Engineer: An exposed leucine near the end of a helix marks this site on our target, bacterial phosphoribosyl-AMP cyclohydrolase.

The target sequence is: MDGESAFLDEVRWNQDGLVNVVAQDATSREILMQAWMNREALLETLRRGEVVYWSRSRQKLWHKGEESGHVQKLHALRLDCDGDVIVADVEQVGGIACHTGRANCFFRTLEVREARPEWVENSAVLKDMSTVYSKGSGRPESNKEDIHER

The starting minibinder, 74 residues long, is: QPPRGLKSPSFHAKQARIAAYMDAKDYAAAYRLLEEMEASGEFKGYGLNHIRILKYLVEEEQARYRREQERRRQ

Structure prediction before any mutation:
Amino acid sequence: MDGESAFLDEVRWNQDGLVNVVAQDATSREILMQAWMNREALLETLRRGEVVYWSRSRQKLWHKGEESGHVQKLHALRLDCDGDVIVADVEQVGGIACHTGRANCFFRTLEVREARPEWVENSAVLKDMSTVYSKGSGRPESNKEDIHER
Amino acid sequence: QPPRGLKSPSFHAKQARIAAYMDAKDYAAAYRLLEEMEASGEFKGYGLNHIRILKYLVEEEQARYRREQERRRQ
């Protein structure tokens, strides 16, 4: 094969040809979200300088934030020691990485409430995304928009 | 390891142009812009690293494109 594929071969793609990708804010170091890339998504991310994921549910490339304007401008890609997870260091445009309108998708924390462990919601909704997607598409996408992250 | 020299809005704008050149198979223009960016000294850290990555990718895509064009002439 050609030389382009050499660095791609260092990635431990799973049985579906995917690698797990965690987006982290390059300045605050906050973990924003996780999703998946195939080879094409990784190359497109490098070419565009904005993160492109692979949507498992839609079986196609997913340019994060293309419709909402909340793109993830790429600073660096880092591969873990086993080669099976990538961290994308990004600038999250608009400060909203999650389809819920929150800064990140990890907004529930395990805490003890009345002697019971619970997943407690602990971050503010920064923007109501239901109206943004409805206006932009001409069709409601609130629940359907999230299927890419699945 | 903390980030070393975050990319600027100027970098992002030029990268969009590079992507467009690559989509149009104008690898010479893409490579020329990357060389200008590197020579300018404007971009450091992650930006400079990404310039070098893109130069590699442009060369590999151009080589692949030339091979495909030659195969189609047969």

Analyst: That leucine is target L46, and the binder's third helix meets it with H50, I53 and L57. All structures and binding outcomes here come from a predictive model, with nothing measured.

Engineer: Each round mutates the best design so far. True or false: L6F/L57S/E60R is predicted to outperform the starting binder.

Analyst: False, it falls far short, and the model cannot place it reliably. Originally, loop residue L6 rests on target H75, while in helix 3, L57 covers target F7 and L46, and E60 hydrogen-bonds to the backbone of target E4. Serine probably sacrifices hydrophobic cover, but any of the three could be responsible.

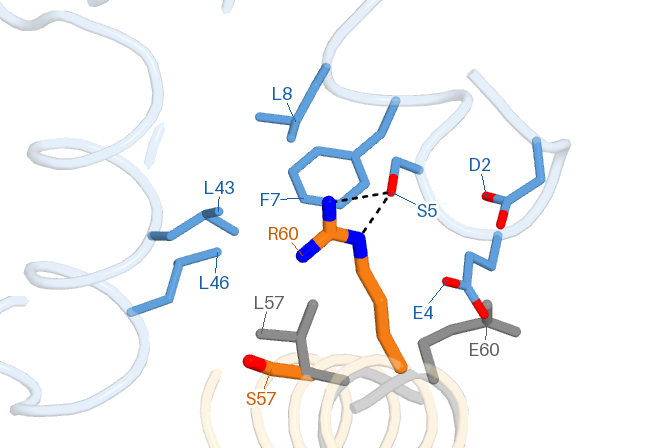
E60R and L57S near target E4, F7 and L46, with old side chains gray, new ones orange and target residues blue. These views use one predicted model apiece and draw its polar contacts as dashes; the text counts only contacts that most of the models share.

Engineer: How does P3D/L54K/R67L alter the predicted interaction?

Analyst: It is greatly diminished, with no dependable binding position. Loop residue P3 has no stable contact to lose. In helix 3, L54 grazes target L46 and R47, and R67 forms a salt bridge with target D2. Removing that bridge or putting lysine near an arginine may hurt. The starting design stays.

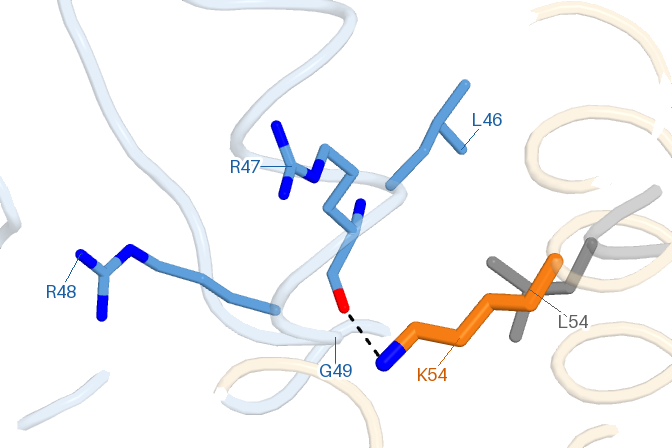
L54K beside target L46, R47, R48 and G49.

Engineer: Tell me whether H12F leaves predicted binding better or worse.

Analyst: Far better, so it carries forward. In helix 1, histidine touches only target K73, whereas phenylalanine lies along the strand formed by K73, L74 and H75. The larger, nonpolar ring probably suits the hydrocarbon parts of that surface. Elsewhere, binder D23 gains a salt bridge with target R48, while binder K7 and Y56 lose some packing.

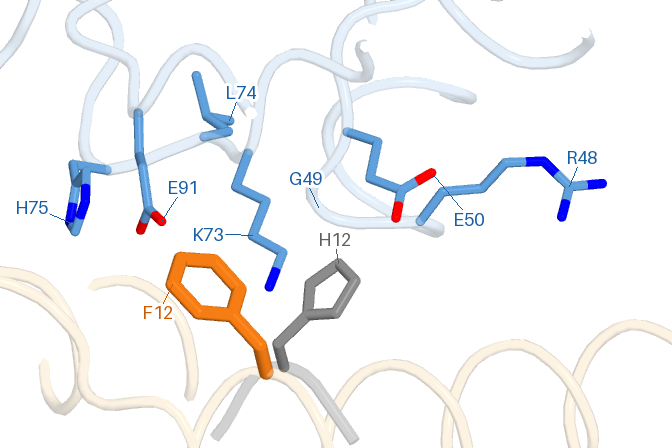
H12F with target K73, L74 and H75.

Engineer: Is Y46D/H50V/L57A expected to bind worse?

Analyst: Yes, far worse, and no convincing complex emerges. All three sit in helix 3. Binder Y46 normally lies against target H75 and A76, H50 hydrogen-bonds to the backbone of target L46, and L57 covers target F7 and L46. Shrinking them together plausibly strips away too much interface.

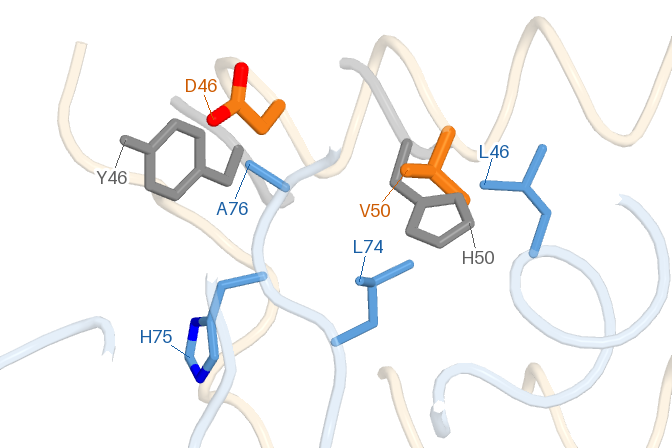
Y46D and H50V near target L46, L74, H75 and A76.

Engineer: True or false: F12V/Y46Q/E60R should beat the best design so far in the model.

Analyst: False, it does much worse and its placement is uncertain. It removes both binder rings that meet target H75 and swaps the glutamate beside target E4 for arginine. Valine may be too short to replace F12, though this round cannot separate the causes.

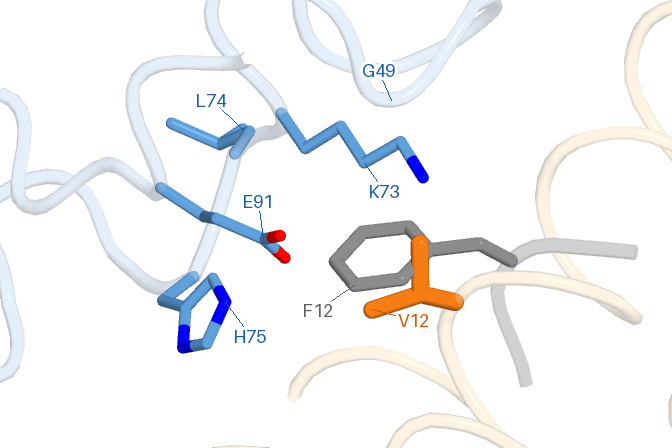
F12V beside target K73, L74 and H75.

Engineer: State how Q15H/R17E changes the modelled interaction.

Analyst: It is enhanced, and both helix 1 mutations are kept. Like glutamine, H15 contacts target R48 and G49 and hydrogen-bonds to the L46 backbone, but it also bonds to the backbone of target R47. Helix ends expose carbonyl groups, which may suit it. Binder K7 also regains packing against target L74. Position 17 makes no lasting contact either way, but could contribute indirectly.

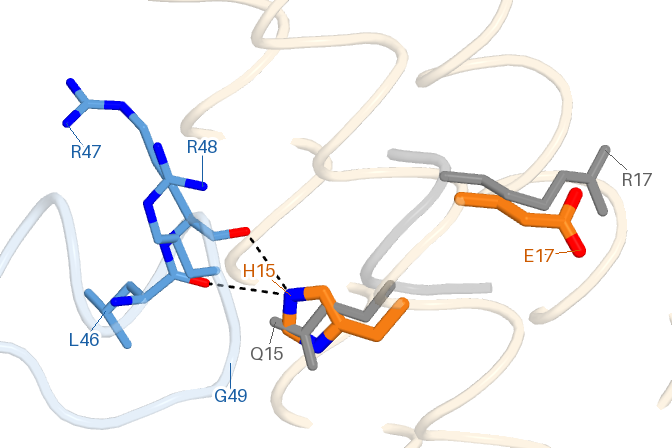
Q15H and R17E with target L46, R47, R48 and G49.

Engineer: Does Y46W leave computed binding better or worse?

Analyst: Neither, it looks about equal, so tyrosine stays. Tryptophan still meets target H75 and A76 and also reaches D89. Meanwhile, binder K7 trades packing on target L74 for a hydrogen bond to the H75 backbone, and binder D23 loses its salt bridge. The gains and losses may cancel.

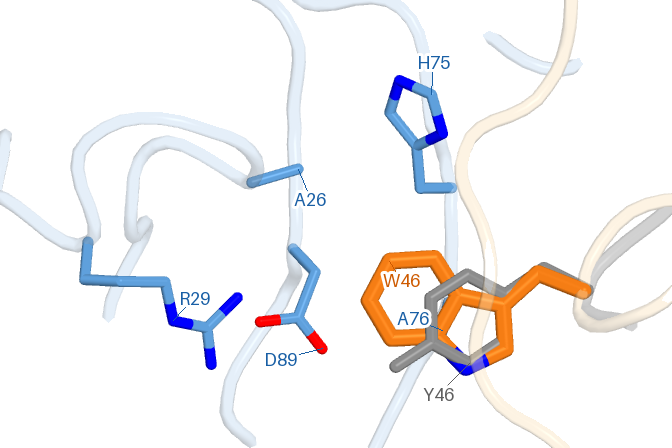
Y46W near target H75, A76 and D89.

Engineer: Is D23L/L57F predicted to bind worse?

Analyst: Yes, worse. Leucine at 23, in helix 1, gives up the bridge to target R48. F57 adds target L43 and R47 to the leucine's contacts, but binder M22 comes off target R47, and I53 off target L46. The ring may displace its neighbours, though the missing bridge could matter as much.

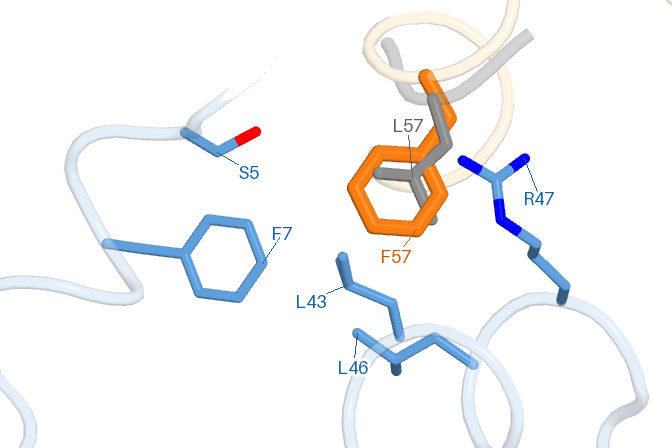
L57F among target F7, L43, L46 and R47.

Engineer: True or false: K7G/Y46F/L54E would improve predicted binding.

Analyst: False, it is far poorer, without a trustworthy docked arrangement. Binder K7, in the opening loop, holds target L74 and H75 through packing and hydrogen bonds. Glycine removes that side chain and may loosen the loop. Binder position 46 also loses its hydroxyl and 54 gains a charge, so the cause is unresolved.

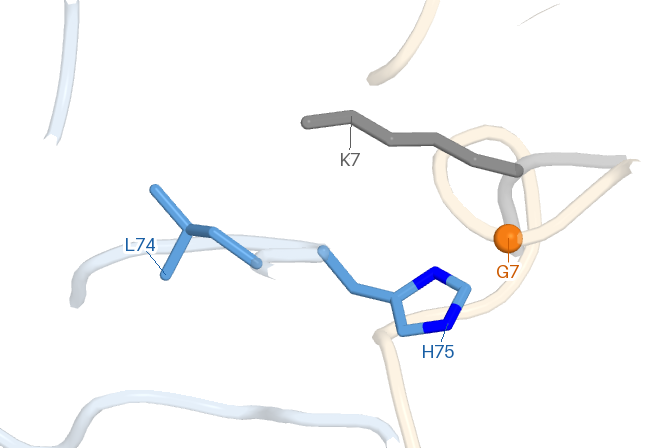
K7G near target L74 and H75, with the variant laid onto the earlier design's pose.

Engineer: What does K7Q alone do to the computed interaction?

Analyst: It weakens it greatly. Glutamine touches and hydrogen-bonds to target H75, but loses lysine's packing and backbone bond with L74. Binder H50 also lets go of target L46. I infer that lysine's long chain and terminal amine help seat the binder beyond the loop itself.

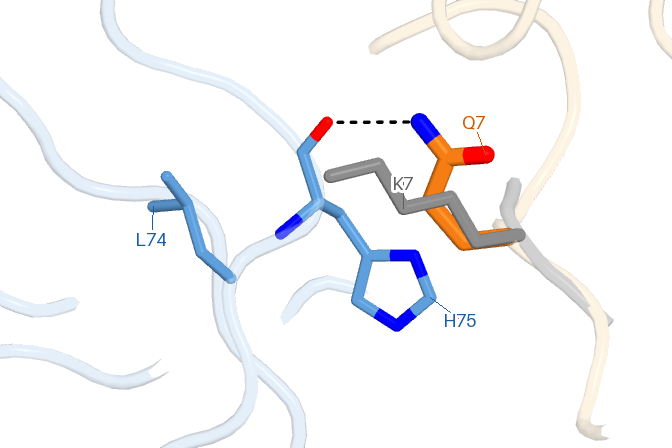
K7Q beside target L74 and H75.

Engineer: Tell me whether F12H/L54Y/Y56H is expected to bind better or worse.

Analyst: Much worse, with no clear placement. F12H reverses the earlier gain along the target strand, making it a likely cause. But L54Y also adds bulk near target L46 and R47, and Y56H replaces a helix 3 tyrosine that lies against target E4 and F7 and bonds to the E4 backbone.

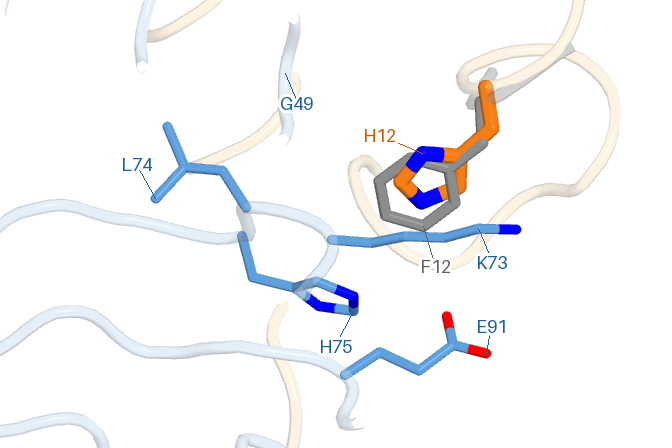
F12H with target K73, L74 and H75.

Engineer: Is R4G/S10E/A19L going to bind worse in the model?

Analyst: No, better, and all three carry forward. In helix 1, A19 scarcely reaches target R47 and R48, while leucine settles against both. Arginine has a hydrocarbon stem that a nonpolar side chain can cover. That may outweigh losing the H15 bond to target L46, the D23 bridge to target R48 and the L57 contact with target F7. Binder positions 4, in the loop, and 10, in helix 1, make no consistent contact before or after, but leucine's share is not isolated.

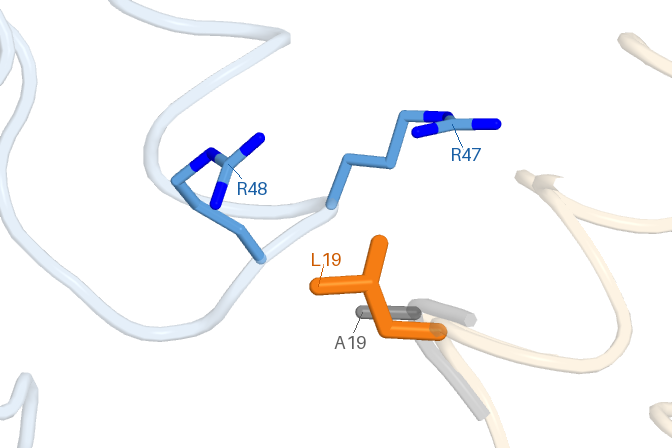
A19L beside target R47 and R48.

Engineer: True or false: P2L/A28D is predicted to outperform the best design so far.

Analyst: False, the two roughly tie, so neither mutation is adopted in this round. Position 2 in the loop and position 28 in helix 2 have no persistent target contact with either side chain, which fits the result.

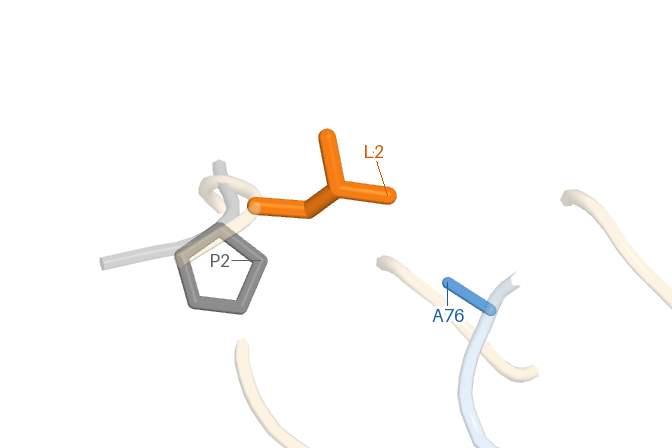
P2L with target A76.

Engineer: State how Y46V/L54D/L57Y alters the predicted interaction.

Analyst: It is sharply diminished. V46 only brushes target H75 and A76, D54 loses the contact L54 now makes with target R47, and Y57 leaves target L46 for F7 and L43. Binder M22 and E61 also lose their packing and salt bridge, respectively, with target R47. Binder P2 newly reaches target A26, R29 and D89, apparently too little to offset the losses around L46 and R47.

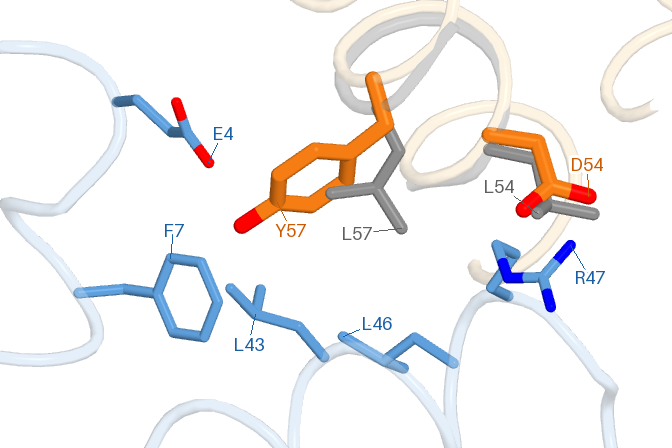
L57Y and L54D near target F7, L43, L46 and R47.

Engineer: Does L6N/K7Y/R67S make modelled binding better or worse?

Analyst: Far worse, and the model finds no reliable fit. Binder R67 has no regular contact by now, so suspicion falls on the loop, where L6 covers target A26 and H75, and K7 holds target L74 and H75. That reading agrees with K7Q.

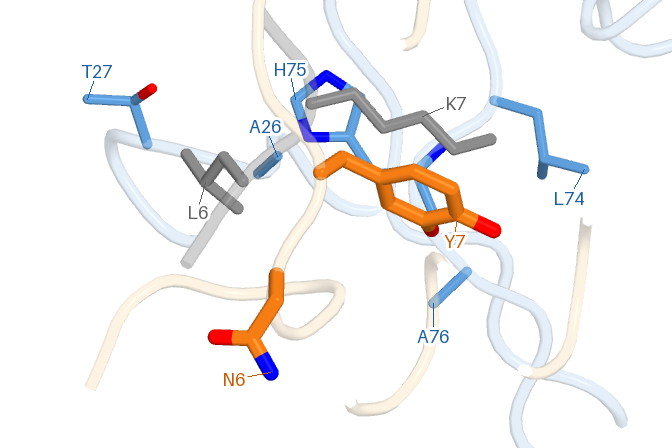
K7Y and L6N near target A26, L74 and H75.

Engineer: Is H50Y expected to bind worse?

Analyst: Yes, far worse. Tyrosine keeps histidine's packing and backbone hydrogen bond at target L46, and even adds contact with target L74. The contacts do not explain this loss.

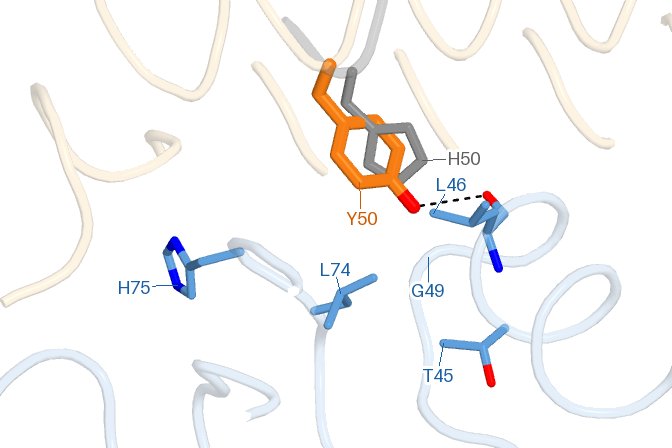
H50Y with target L46 and L74.

Engineer: True or false: P2L/Y46N/K55M would come out ahead in predicted binding.

Analyst: True, it does better, and all three are kept. Unlike proline, L2 rests against target R29 and D89, while N46 retains only a light touch on target H75 and A76. Position 55, in helix 3, has no stable contact either way. P2L made no such contact with Y46 present, and P2 reached this patch alongside Y46V, so a smaller residue at 46 may make room for the loop. No mutation can take sole credit.

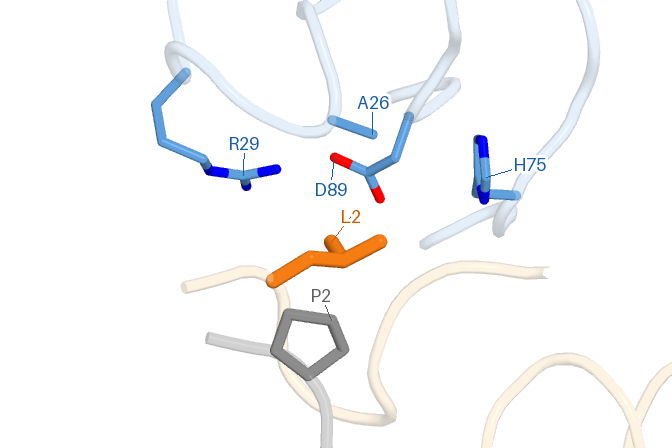
P2L near target A26, R29, H75 and D89.

Engineer: How does F12L/E61D affect the computed interaction?

Analyst: It is greatly diminished, leaving the binder's position unresolved. Leucine removes the flat ring lying along target K73, L74 and H75. Aspartate shortens the helix 3 side chain that bridges to target R47. Both swaps look conservative, but shape or reach may matter at either position.

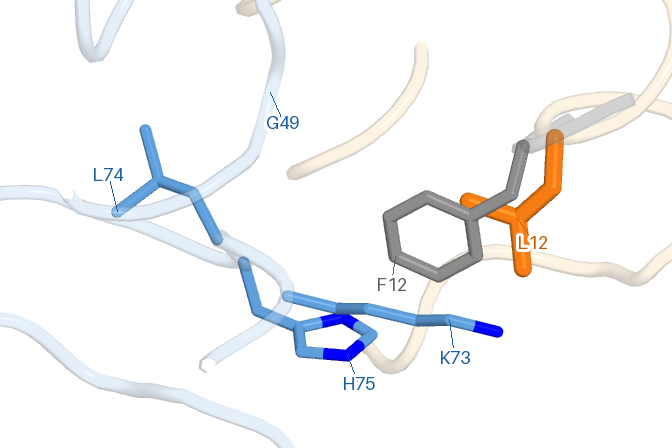
F12L beside target K73, L74 and H75.

Engineer: Tell me whether H15Y leaves predicted binding better or worse.

Analyst: Far worse. Histidine bonds to the backbone of target R47 and touches R48, whereas tyrosine packs against and bonds to R47, R48 and G49. Binder E60 also gains a hydrogen bond to target S5. However, F12 loses packing on target L74, L19 on target R48, and H50 on target L46. The bigger ring seems to make its contacts at their expense.

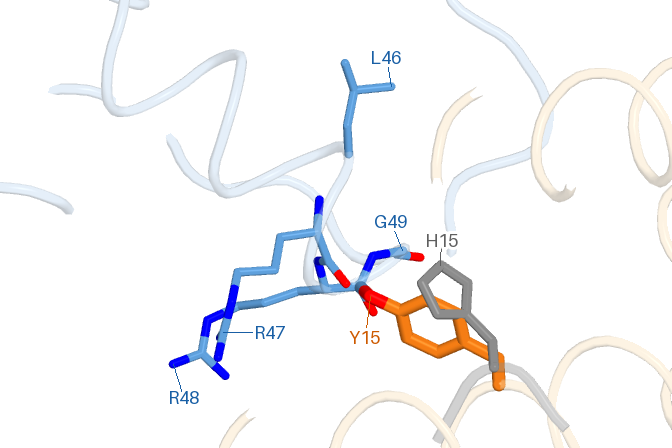
H15Y with target L46, R47, R48 and G49.

Engineer: Which design is best overall?

Analyst: The one carrying P2L/R4G/S10E/H12F/Q15H/R17E/A19L/Y46N/K55M. It is predicted to bind far better than the start, with a confidently modelled interface.

Its sequence is: QLPGGLKSPEFFAKHAEILAYMDAKDYAAAYRLLEEMEASGEFKGNGLNHIRILMYLVEEEQARYRREQERRRQ

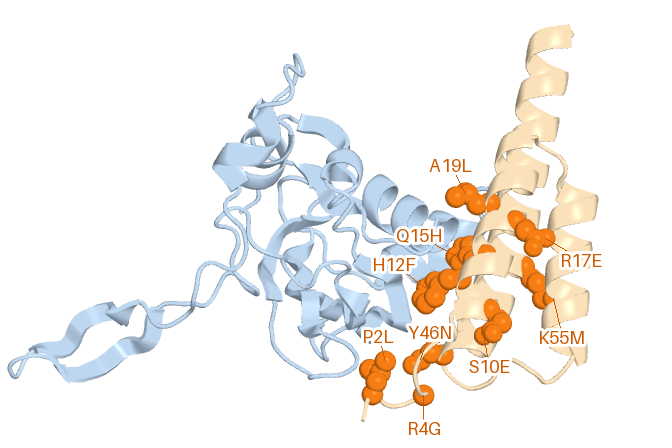
The whole final complex, with the target pale blue, the binder pale orange and side chains that differ from the start as orange spheres.

Engineer: What does this target want from a binder?

Analyst: Along the target strand from K73 to H75, the predictions favor phenylalanine at binder position 12 and lysine at 7, each supported by a single mutation. Nonpolar L6 and L2 extend that surface, with L2 apparently helped by a small residue at 46.

Around target L46 to R48, they favor histidines at binder positions 15 and 50, which hydrogen-bond to the backbone. Binder I53 and L57 cover the leucine, L19 and M22 lie against the arginine patch, and acidic D23 and E61 pair with target R47. Binder Y56 adds a ring and a hydrogen bond near target E4 and F7.

They disfavor tyrosine at 15 or 50, even though it adds local contacts, and replacing K7 or F12. Every change to binder L54 or L57 also fares worse, though always alongside other mutations, so keeping those leucines is the cautious choice.